Client: The target is a site-specific DNA methyltransferase (adenine-specific) from Actinomycetes: MSQIEPYVPRRFRTYVEPFVGGGSLFLHLQPVQAVLNDACIPLVEVWRAVRDDPDGVYAEATRRPLAKEAYYAARAERGGSASERGGRFIYLNKGAFNGLYRVNLKGEFNVPWGAPKSSFIADLDNLRAISEIASTERVELMHGDFQAAMDVAGDGDFVFVDPPYVTSHNNNGFIEYNEKIFSWHDQIRLAASVRAAARRGATLLVTNARHSSISDLYAGFETVVLERPSTIAAAPGKRGRVEELLVIAKEH

The starting binder is a nanobody: EVQLLESGGGEVQPGGSLRLSCAASGFTVSSYAMSWYRQAPGKQREWVSVILVNGGTNYAESVKGRFTISRDNAKNTLYLQMSSLRAEDTAVYYCVRRVIGLFDSFGDDDTYWGQGTLVTVKP

Backbone model:
Amino acid sequence: MSQIEPYVPRRFRTYVEPFVGGGSLFLHLQPVQAVLNDACIPLVEVWRAVRDDPDGVYAEATRRPLAKEAYYAARAERGGSASERGGRFIYLNKGAFNGLYRVNLKGEFNVPWGAPKSSFIADLDNLRAISEIASTERVELMHGDFQAAMDVAGDGDFVFVDPPYVTSHNNNGFIEYNEKIFSWHDQIRLAASVRAAARRGATLLVTNARHSSISDLYAGFETVVLERPSTIAAAPGKRGRVEELLVIAKEH
Amino acid sequence: EVQLLESGGGEVQPGGSLRLSCAASGFTVSSYAMSWYRQAPGKQREWVSVILVNGGTNYAESVKGRFTISRDNAKNTLYLQMSSLRAEDTAVYYCVRRVIGLFDSFGDDDTYWGQGTLVTVKP
Repeated sequence: MSQIEPYVPRRFRTYVEPFVGGGSLFLHLQPVQAVLNDACIPLVEVWRAVRDDPDGVYAEATRRPLAKEAYYAARAERGGSASERGGRFIYLNKGAFNGLYRVNLKGEFNVPWGAPKSSFIADLDNLRAISEIASTERVELMHGDFQAAMDVAGDGDFVFVDPPYVTSHNNNGFIEYNEKIFSWHDQIRLAASVRAAARRGATLLVTNARHSSISDLYAGFETVVLERPSTIAAAPGKRGRVEELLVIAKEH
Repeated sequence: EVQLLESGGGEVQPGGSLRLSCAASGFTVSSYAMSWYRQAPGKQREWVSVILVNGGTNYAESVKGRFTISRDNAKNTLYLQMSSLRAEDTAVYYCVRRVIGLFDSFGDDDTYWGQGTLVTVKP
């Protein structure tokens, strides 16, 4: 966050986030006009549930103890109201191995119990704050391919692009999972879409893996190496450091 | 360096009023969500109020209609105006710079707490 903030434009019209995820930059900036997108339908449902009923989401997220048996019982549940599904998602995300929540495009969640060190799941005032921020009249939540959100961006808009990190060579298990949801072909499509948005007058910040294959896709744009602590360490309680690439895409 | 310094606490009779202040340094108050929390003796800390970057405010049900959060950007200061005070409002009050996140743990990354100011409402 702090390493990215110096590059955020001081003024912009629409804020666009094609891969919103947990929305850390959106929630920090609190823009009055935004388009937020993610391909993960259950994740977008969490956003809508928190926007519309933060208290109900909180009640569902916190009604179970953060414990192995309760985690697997919650993981096995299907259906429920929007608030029940959203609260369950937050609960499962906290209990998941390495704190990662991975939902395939079919909406199936299969991550094992992670035995998190903290018993904290959610805070009601935090969810109410998110509800207020996301309820700003010109904040739109979308789900789908990144292209639809990218196509919104034009002159004077600001886009933050934080896709799954995939390089041109992928032979590791974790990288294989990301490839199933975001392929190298998708990286090429994304880079082309970033260039097109920049030509339309948008300013884009793109984060990605520090790798020559990624740098080559964004040739001609300014790049900066970021070093940040990993919230997903190789072992619980360890604080790792990873290098990432920040691409600053804009044209004149 | 981020610093938060609360003041304005003291003793007050039931039904009375106090105004708490939180002088901030090392950052701009209007650029962050700012909150008040309180902790009564022997109890867990509880949220009281928040003011968001966009100026939106929220309150715990127990204080709604009696307390008002505000900020003065020129003085870089957060306020809590408390009125109609009750014995159950007796606590140490803390100024807090919040991190808001869909999946973030409260109190972990980049959350800063003041040292607190004691408010005592006489029985």

How does it sit on the target?

Consultant: The structures and outcomes here are computed predictions, plausible but not verified by measurement. From CDR3, L102 lies against target G22, V46, W47 and I130, and F103 against target G22, L43, F89, I90 and N93. Binder R98 forms a salt bridge with target D125. From CDR2, V53 meets target Q30, while L52 and N58 reach target E132.

Client: With that as the reference, what does the first round of binder mutations, F103->Y + S105->D, do?

Consultant: Predicted affinity is about the same, so the reference stays. The tyrosine keeps target G22, F89 and N93 but loses the hydrophobic L43 and I90, while D105 gains a salt bridge with target K94. The loss and gain may offset each other.

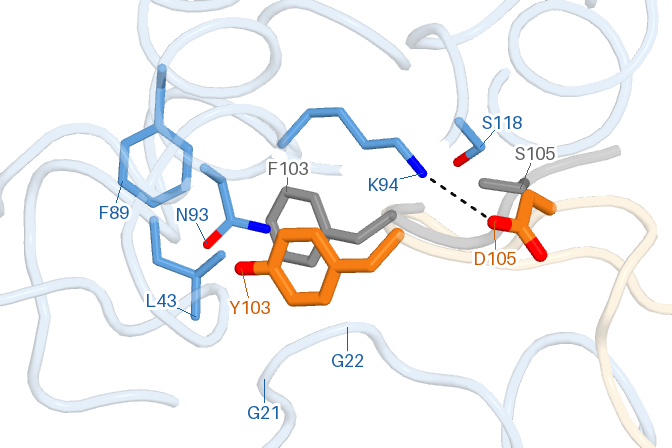
F103->Y + S105->D near target L43, F89 and K94, with old side chains gray, new ones orange and target residues blue. Each close-up shows one of several predicted models, with close polar atoms joined by dashes; the description keeps to bonds found in a majority of the models.

Client: What about V53->L + F106->R?

Consultant: The pair is computed to be neutral and is not kept. Like the valine, L53 rests on target Q30 and hydrogen-bonds to it through the backbone. R106 gives up the phenylalanine's contacts with target F120 and D123, which suggests that they contribute little.

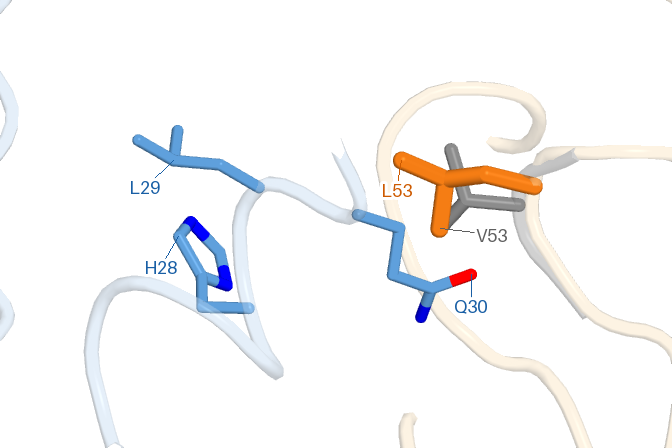
V53->L beside target H28, L29 and Q30.

Client: And Y59->I + F103->A?

Consultant: This is a poorer predicted binder, with no reliable placement on the target. Y59 only grazes target R128, whereas F103 has broad hydrophobic contacts that alanine is too small to reproduce. Losing that ring is the likelier cause, though the two mutations are not separated.

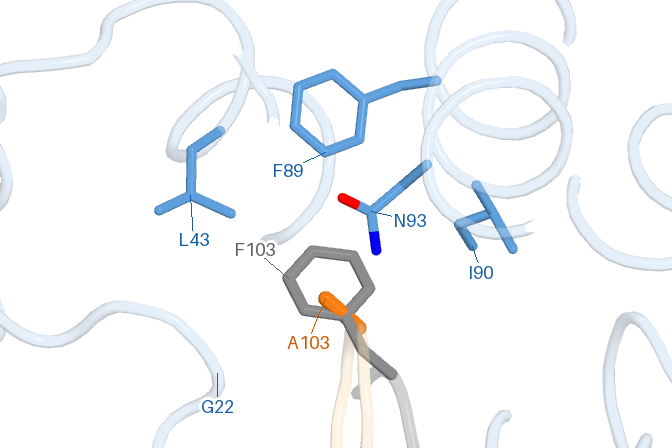
F103->A with target L43, F89, I90 and N93.

Client: How does D104->L + S105->A fare?

Consultant: It is predicted to stabilize the complex and becomes the reference. Where D104 only brushes target F120, L104 leans on target N126 and makes a backbone hydrogen bond to target K94. A105 stays as peripheral as the serine, and binder F106 loses target D123. The new contacts point to the leucine, without isolating it.

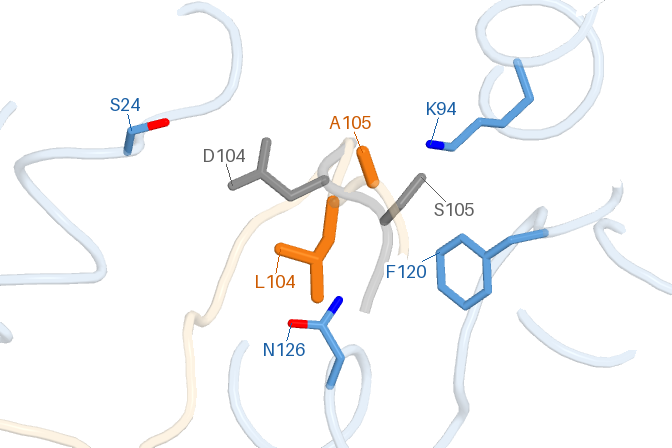
D104->L + S105->A near target K94, F120 and N126.

Client: What follows from V29->L + V53->L?

Consultant: It is expected to reduce affinity and is dropped. Binder position 29 has no lasting target contact either way. L53 still touches target Q30 but loses the backbone hydrogen bond, although binder Y37 and W47 gain bonds to target D123 and D125. Since V53->L also appears in a neutral pair, the extra bulk at 29 may be disturbing the loops.

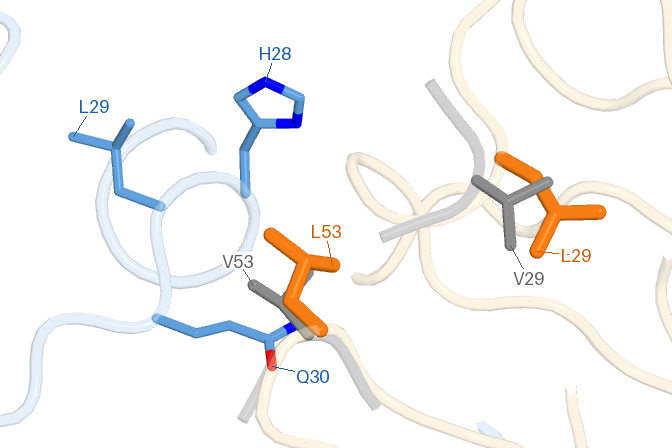
V53->L + V29->L with target H28, L29 and Q30.

Client: What does V53->R + G107->P do?

Consultant: The result is a better predicted binder, and both mutations join the reference. R53 retains the backbone bond to target Q30 and adds a salt bridge with target E5, hydrogen bonds to target H28 and contact with target L29. Its length and polar tip seem to suit this patch. Binder N54 and W47 gain bonds to target Q30 and D125, while L104 loses its bond to target K94. P107 makes no steady contact, but could stiffen CDR3.

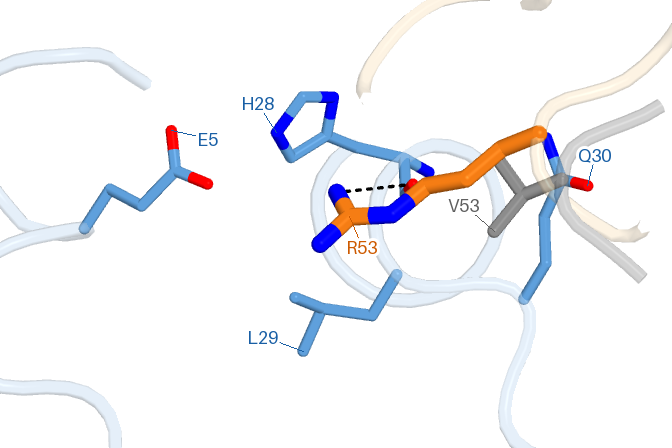
V53->R among target E5, H28, L29 and Q30.

Client: And S31->Q + I100->L?

Consultant: Expected affinity hardly moves, so the reference stands. Position 31 still just skims target H28, and L100 keeps target L27 and A129 but not I130. Binder L102 trades target I130 for V50 and a backbone bond to G22, while F103 picks up target I90. The hydrophobic cluster appears to rearrange without net gain.

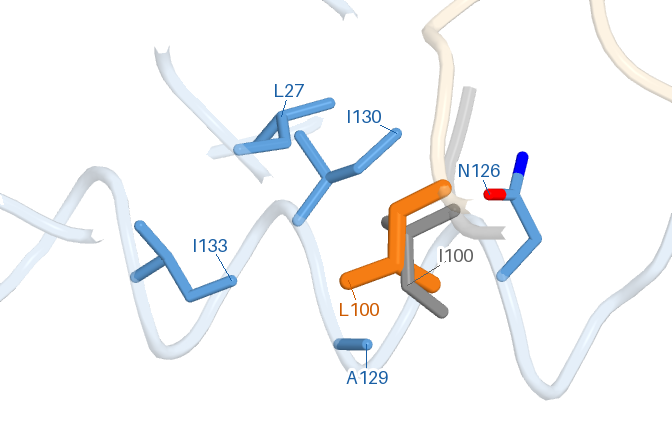
I100->L near target L27, A129 and I130.

Client: What happens with L102->K + A105->M?

Consultant: It is predicted to destabilize the complex severely, and no dependable binding pose emerges. Lysine would bring a charge among target V46, W47 and I130, where leucine fits without that cost. This probably matters more than the methionine at the edge of the interface.

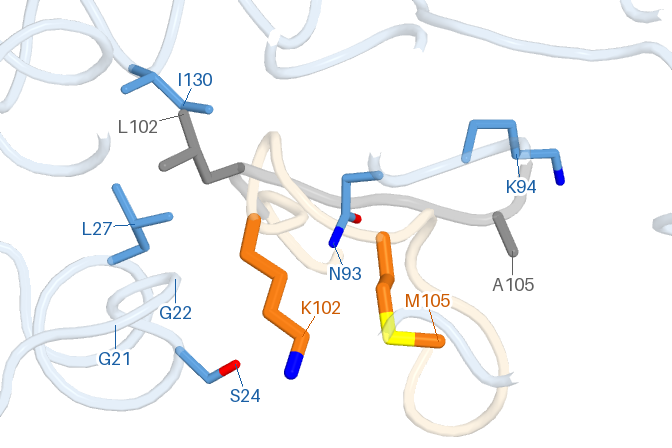
L102->K + A105->M with target G22, L27, K94 and I130.

Client: How about L52->K + F103->D?

Consultant: That is computed to be strongly unfavorable, and the binder's position becomes uncertain. In the reference, L52 covers target E132 and I133, and F103 sits against target L43 and F89. Both become charged, and stripping water from a charge beside nonpolar residues is costly, so either could be responsible.

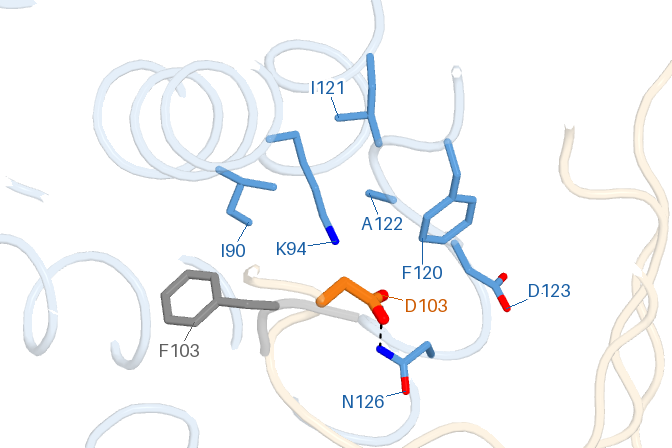
F103->D with target I90, K94, F120 and N126.

Client: What does L52->I + N58->W give?

Consultant: A poorer predicted binder. I52 keeps target I133 but exchanges target E132 for Q30. N58, which in this reference only grazes target R128, becomes a tryptophan that touches and hydrogen-bonds to target E132. These contacts do not readily explain the decline.

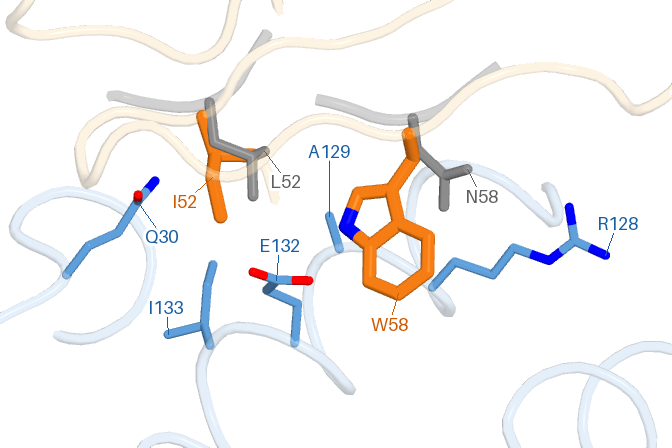
L52->I + N58->W near target Q30, R128, E132 and I133.

Client: And R53->K + L104->D?

Consultant: Affinity is expected to fall sharply. K53 bonds to target L29 and Q30, but lacks arginine's links to target E5 and H28, so positive charge alone does not reproduce them. D104 loses the leucine's light touch on target F120 and N126. Both changes may contribute, and a new backbone bond from binder Y59 to target R128 does not compensate.

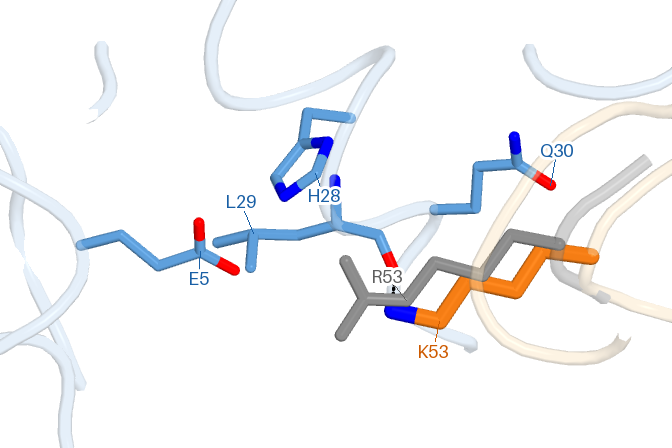
R53->K beside target E5, H28, L29 and Q30.

Client: What about L102->N + A105->V?

Consultant: The pair is computed to be unfavorable. N102 keeps target G22 and hydrogen-bonds to target S24, but leaves target V46, W47 and I130, and V105 has no stable contact. The binder shifts, and its Y32 comes away from target H28. As with lysine, a polar side chain seems a poor substitute for leucine at 102.

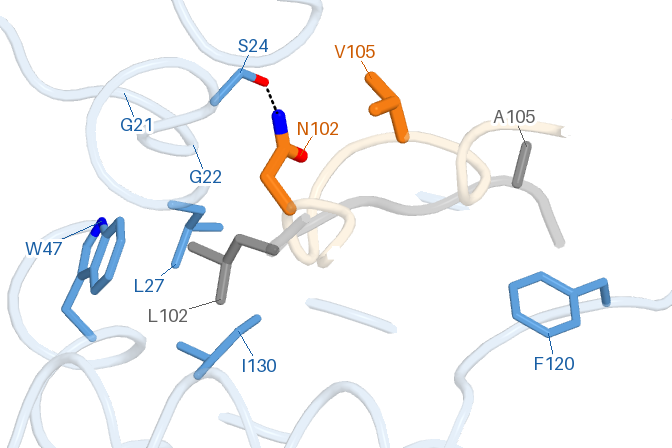
L102->N + A105->V with target G22, S24, W47 and I130.

Client: How does N58->L + A105->S turn out?

Consultant: It is expected to enhance affinity greatly and becomes the reference. L58 settles against target R128 and A129, a helix surface that the asparagine scarcely reaches. Position 105 returns to serine, still only brushing target K94 and F120. Binder L104 regains its backbone bond to target K94, while binder W47 loses its bond to target D125. Nonpolar packing at 58 is the likeliest explanation, though the serine may help.

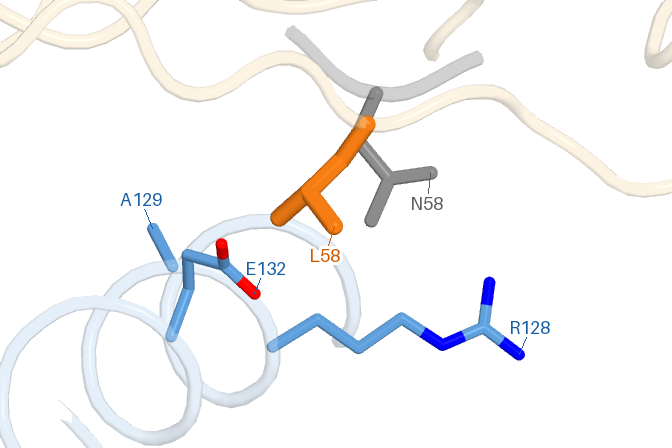
N58->L beside target R128, A129 and E132.

Client: What comes of N54->L + S105->G?

Consultant: It is predicted to destabilize the complex. L54 still touches target Q30, but without the asparagine's backbone hydrogen bond, and neighboring R53 loses its hold on target H28 and L29. Glycine leaves the contacts at 105 unchanged, although it could loosen the loop.

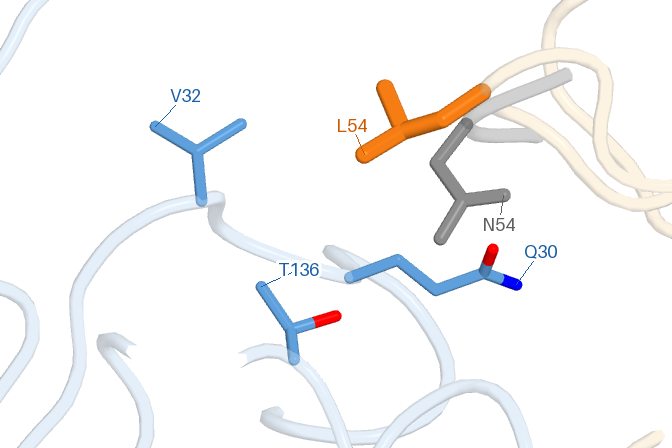
N54->L near target Q30, V32 and T136.

Client: And L52->R + N54->T?

Consultant: This is a much poorer predicted binder. R52 forms salt bridges with target D125 and E132, but gives up the leucine's packing, including target I133. T54 leaves target Q30, and binder Y37, R53 and L104 lose hydrogen bonds to target D125, Q30 and K94, respectively. The new charge pairs seem to come at the expense of the wider fit.

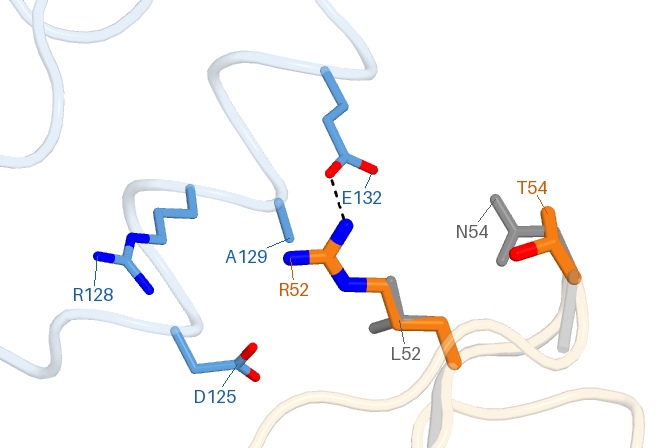
L52->R + N54->T near target D125 and E132, with the old binder laid onto the new pose.

Client: What is the effect of S31->T + R53->P?

Consultant: A large reduction in affinity is expected. T31 remains marginal at target H28. P53 touches only target Q30, without arginine's reach to H28 and L29, and it loses the backbone bond, consistent with proline having no amide hydrogen. Binder Y32 also leaves target H28. New contacts from binder N54 to target Q30 and from F106 to target D123 do not make up for this.

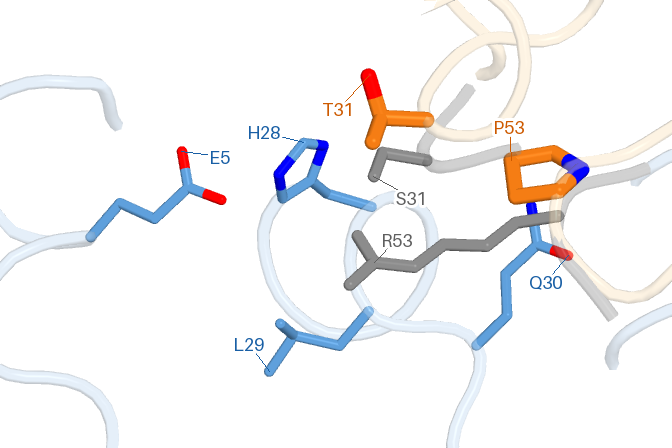
R53->P + S31->T with target E5, H28, L29 and Q30.

Client: How about R98->Y + F103->M?

Consultant: It is computed to be unfavorable. Y98 hydrogen-bonds to target D125 and N126, but sacrifices arginine's salt bridges with target D123 and D125. M103 touches target F89, I90 and N93, losing G22 and L43. Either the lost charge or the lost ring could account for the result.

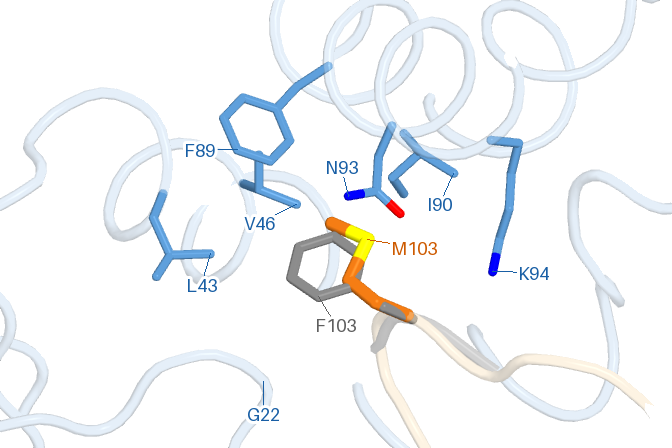
F103->M among target G22, L43, F89, I90 and N93.

Client: Which design is best overall?

Consultant: The one carrying V53->R + N58->L + D104->L + G107->P, a far better predicted binder than the start, with a confidently modelled interface: EVQLLESGGGEVQPGGSLRLSCAASGFTVSSYAMSWYRQAPGKQREWVSVILRNGGTLYAESVKGRFTISRDNAKNTLYLQMSSLRAEDTAVYYCVRRVIGLFLSFPDDDTYWGQGTLVTVKP

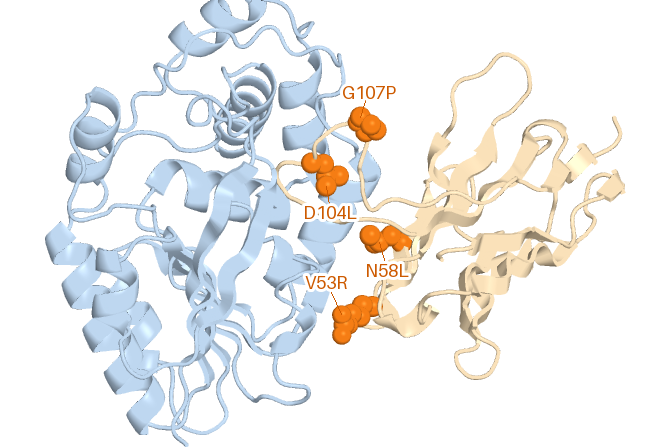
The final complex, with the target pale blue, the binder pale orange and side chains that differ from the start as orange spheres.

Client: So what does this target want from a binder?

Consultant: Mutations come in pairs, so single-position preferences are inferences. The predictions favor a hydrophobic CDR3 core, with leucine at 102 against target V46, W47 and I130, and an aromatic ring at 103 against target F89. Around it they favor leucine over aspartate at 104, and arginine at 98 facing target D123 and D125.

In CDR2 they favor arginine at 53 along target H28 to Q30, asparagine at 54 with its backbone bond to target Q30, and leucines at 52 and 58 on the target helix spanning R128 to I133. Binder positions 100, 105 and 106 appear more tolerant. The predictions argue against charge at 52, 102 or 103, a polar residue at 102, a small one at 103, and lysine or proline at 53. They also discourage adding salt bridges at the cost of existing packing and backbone hydrogen bonds.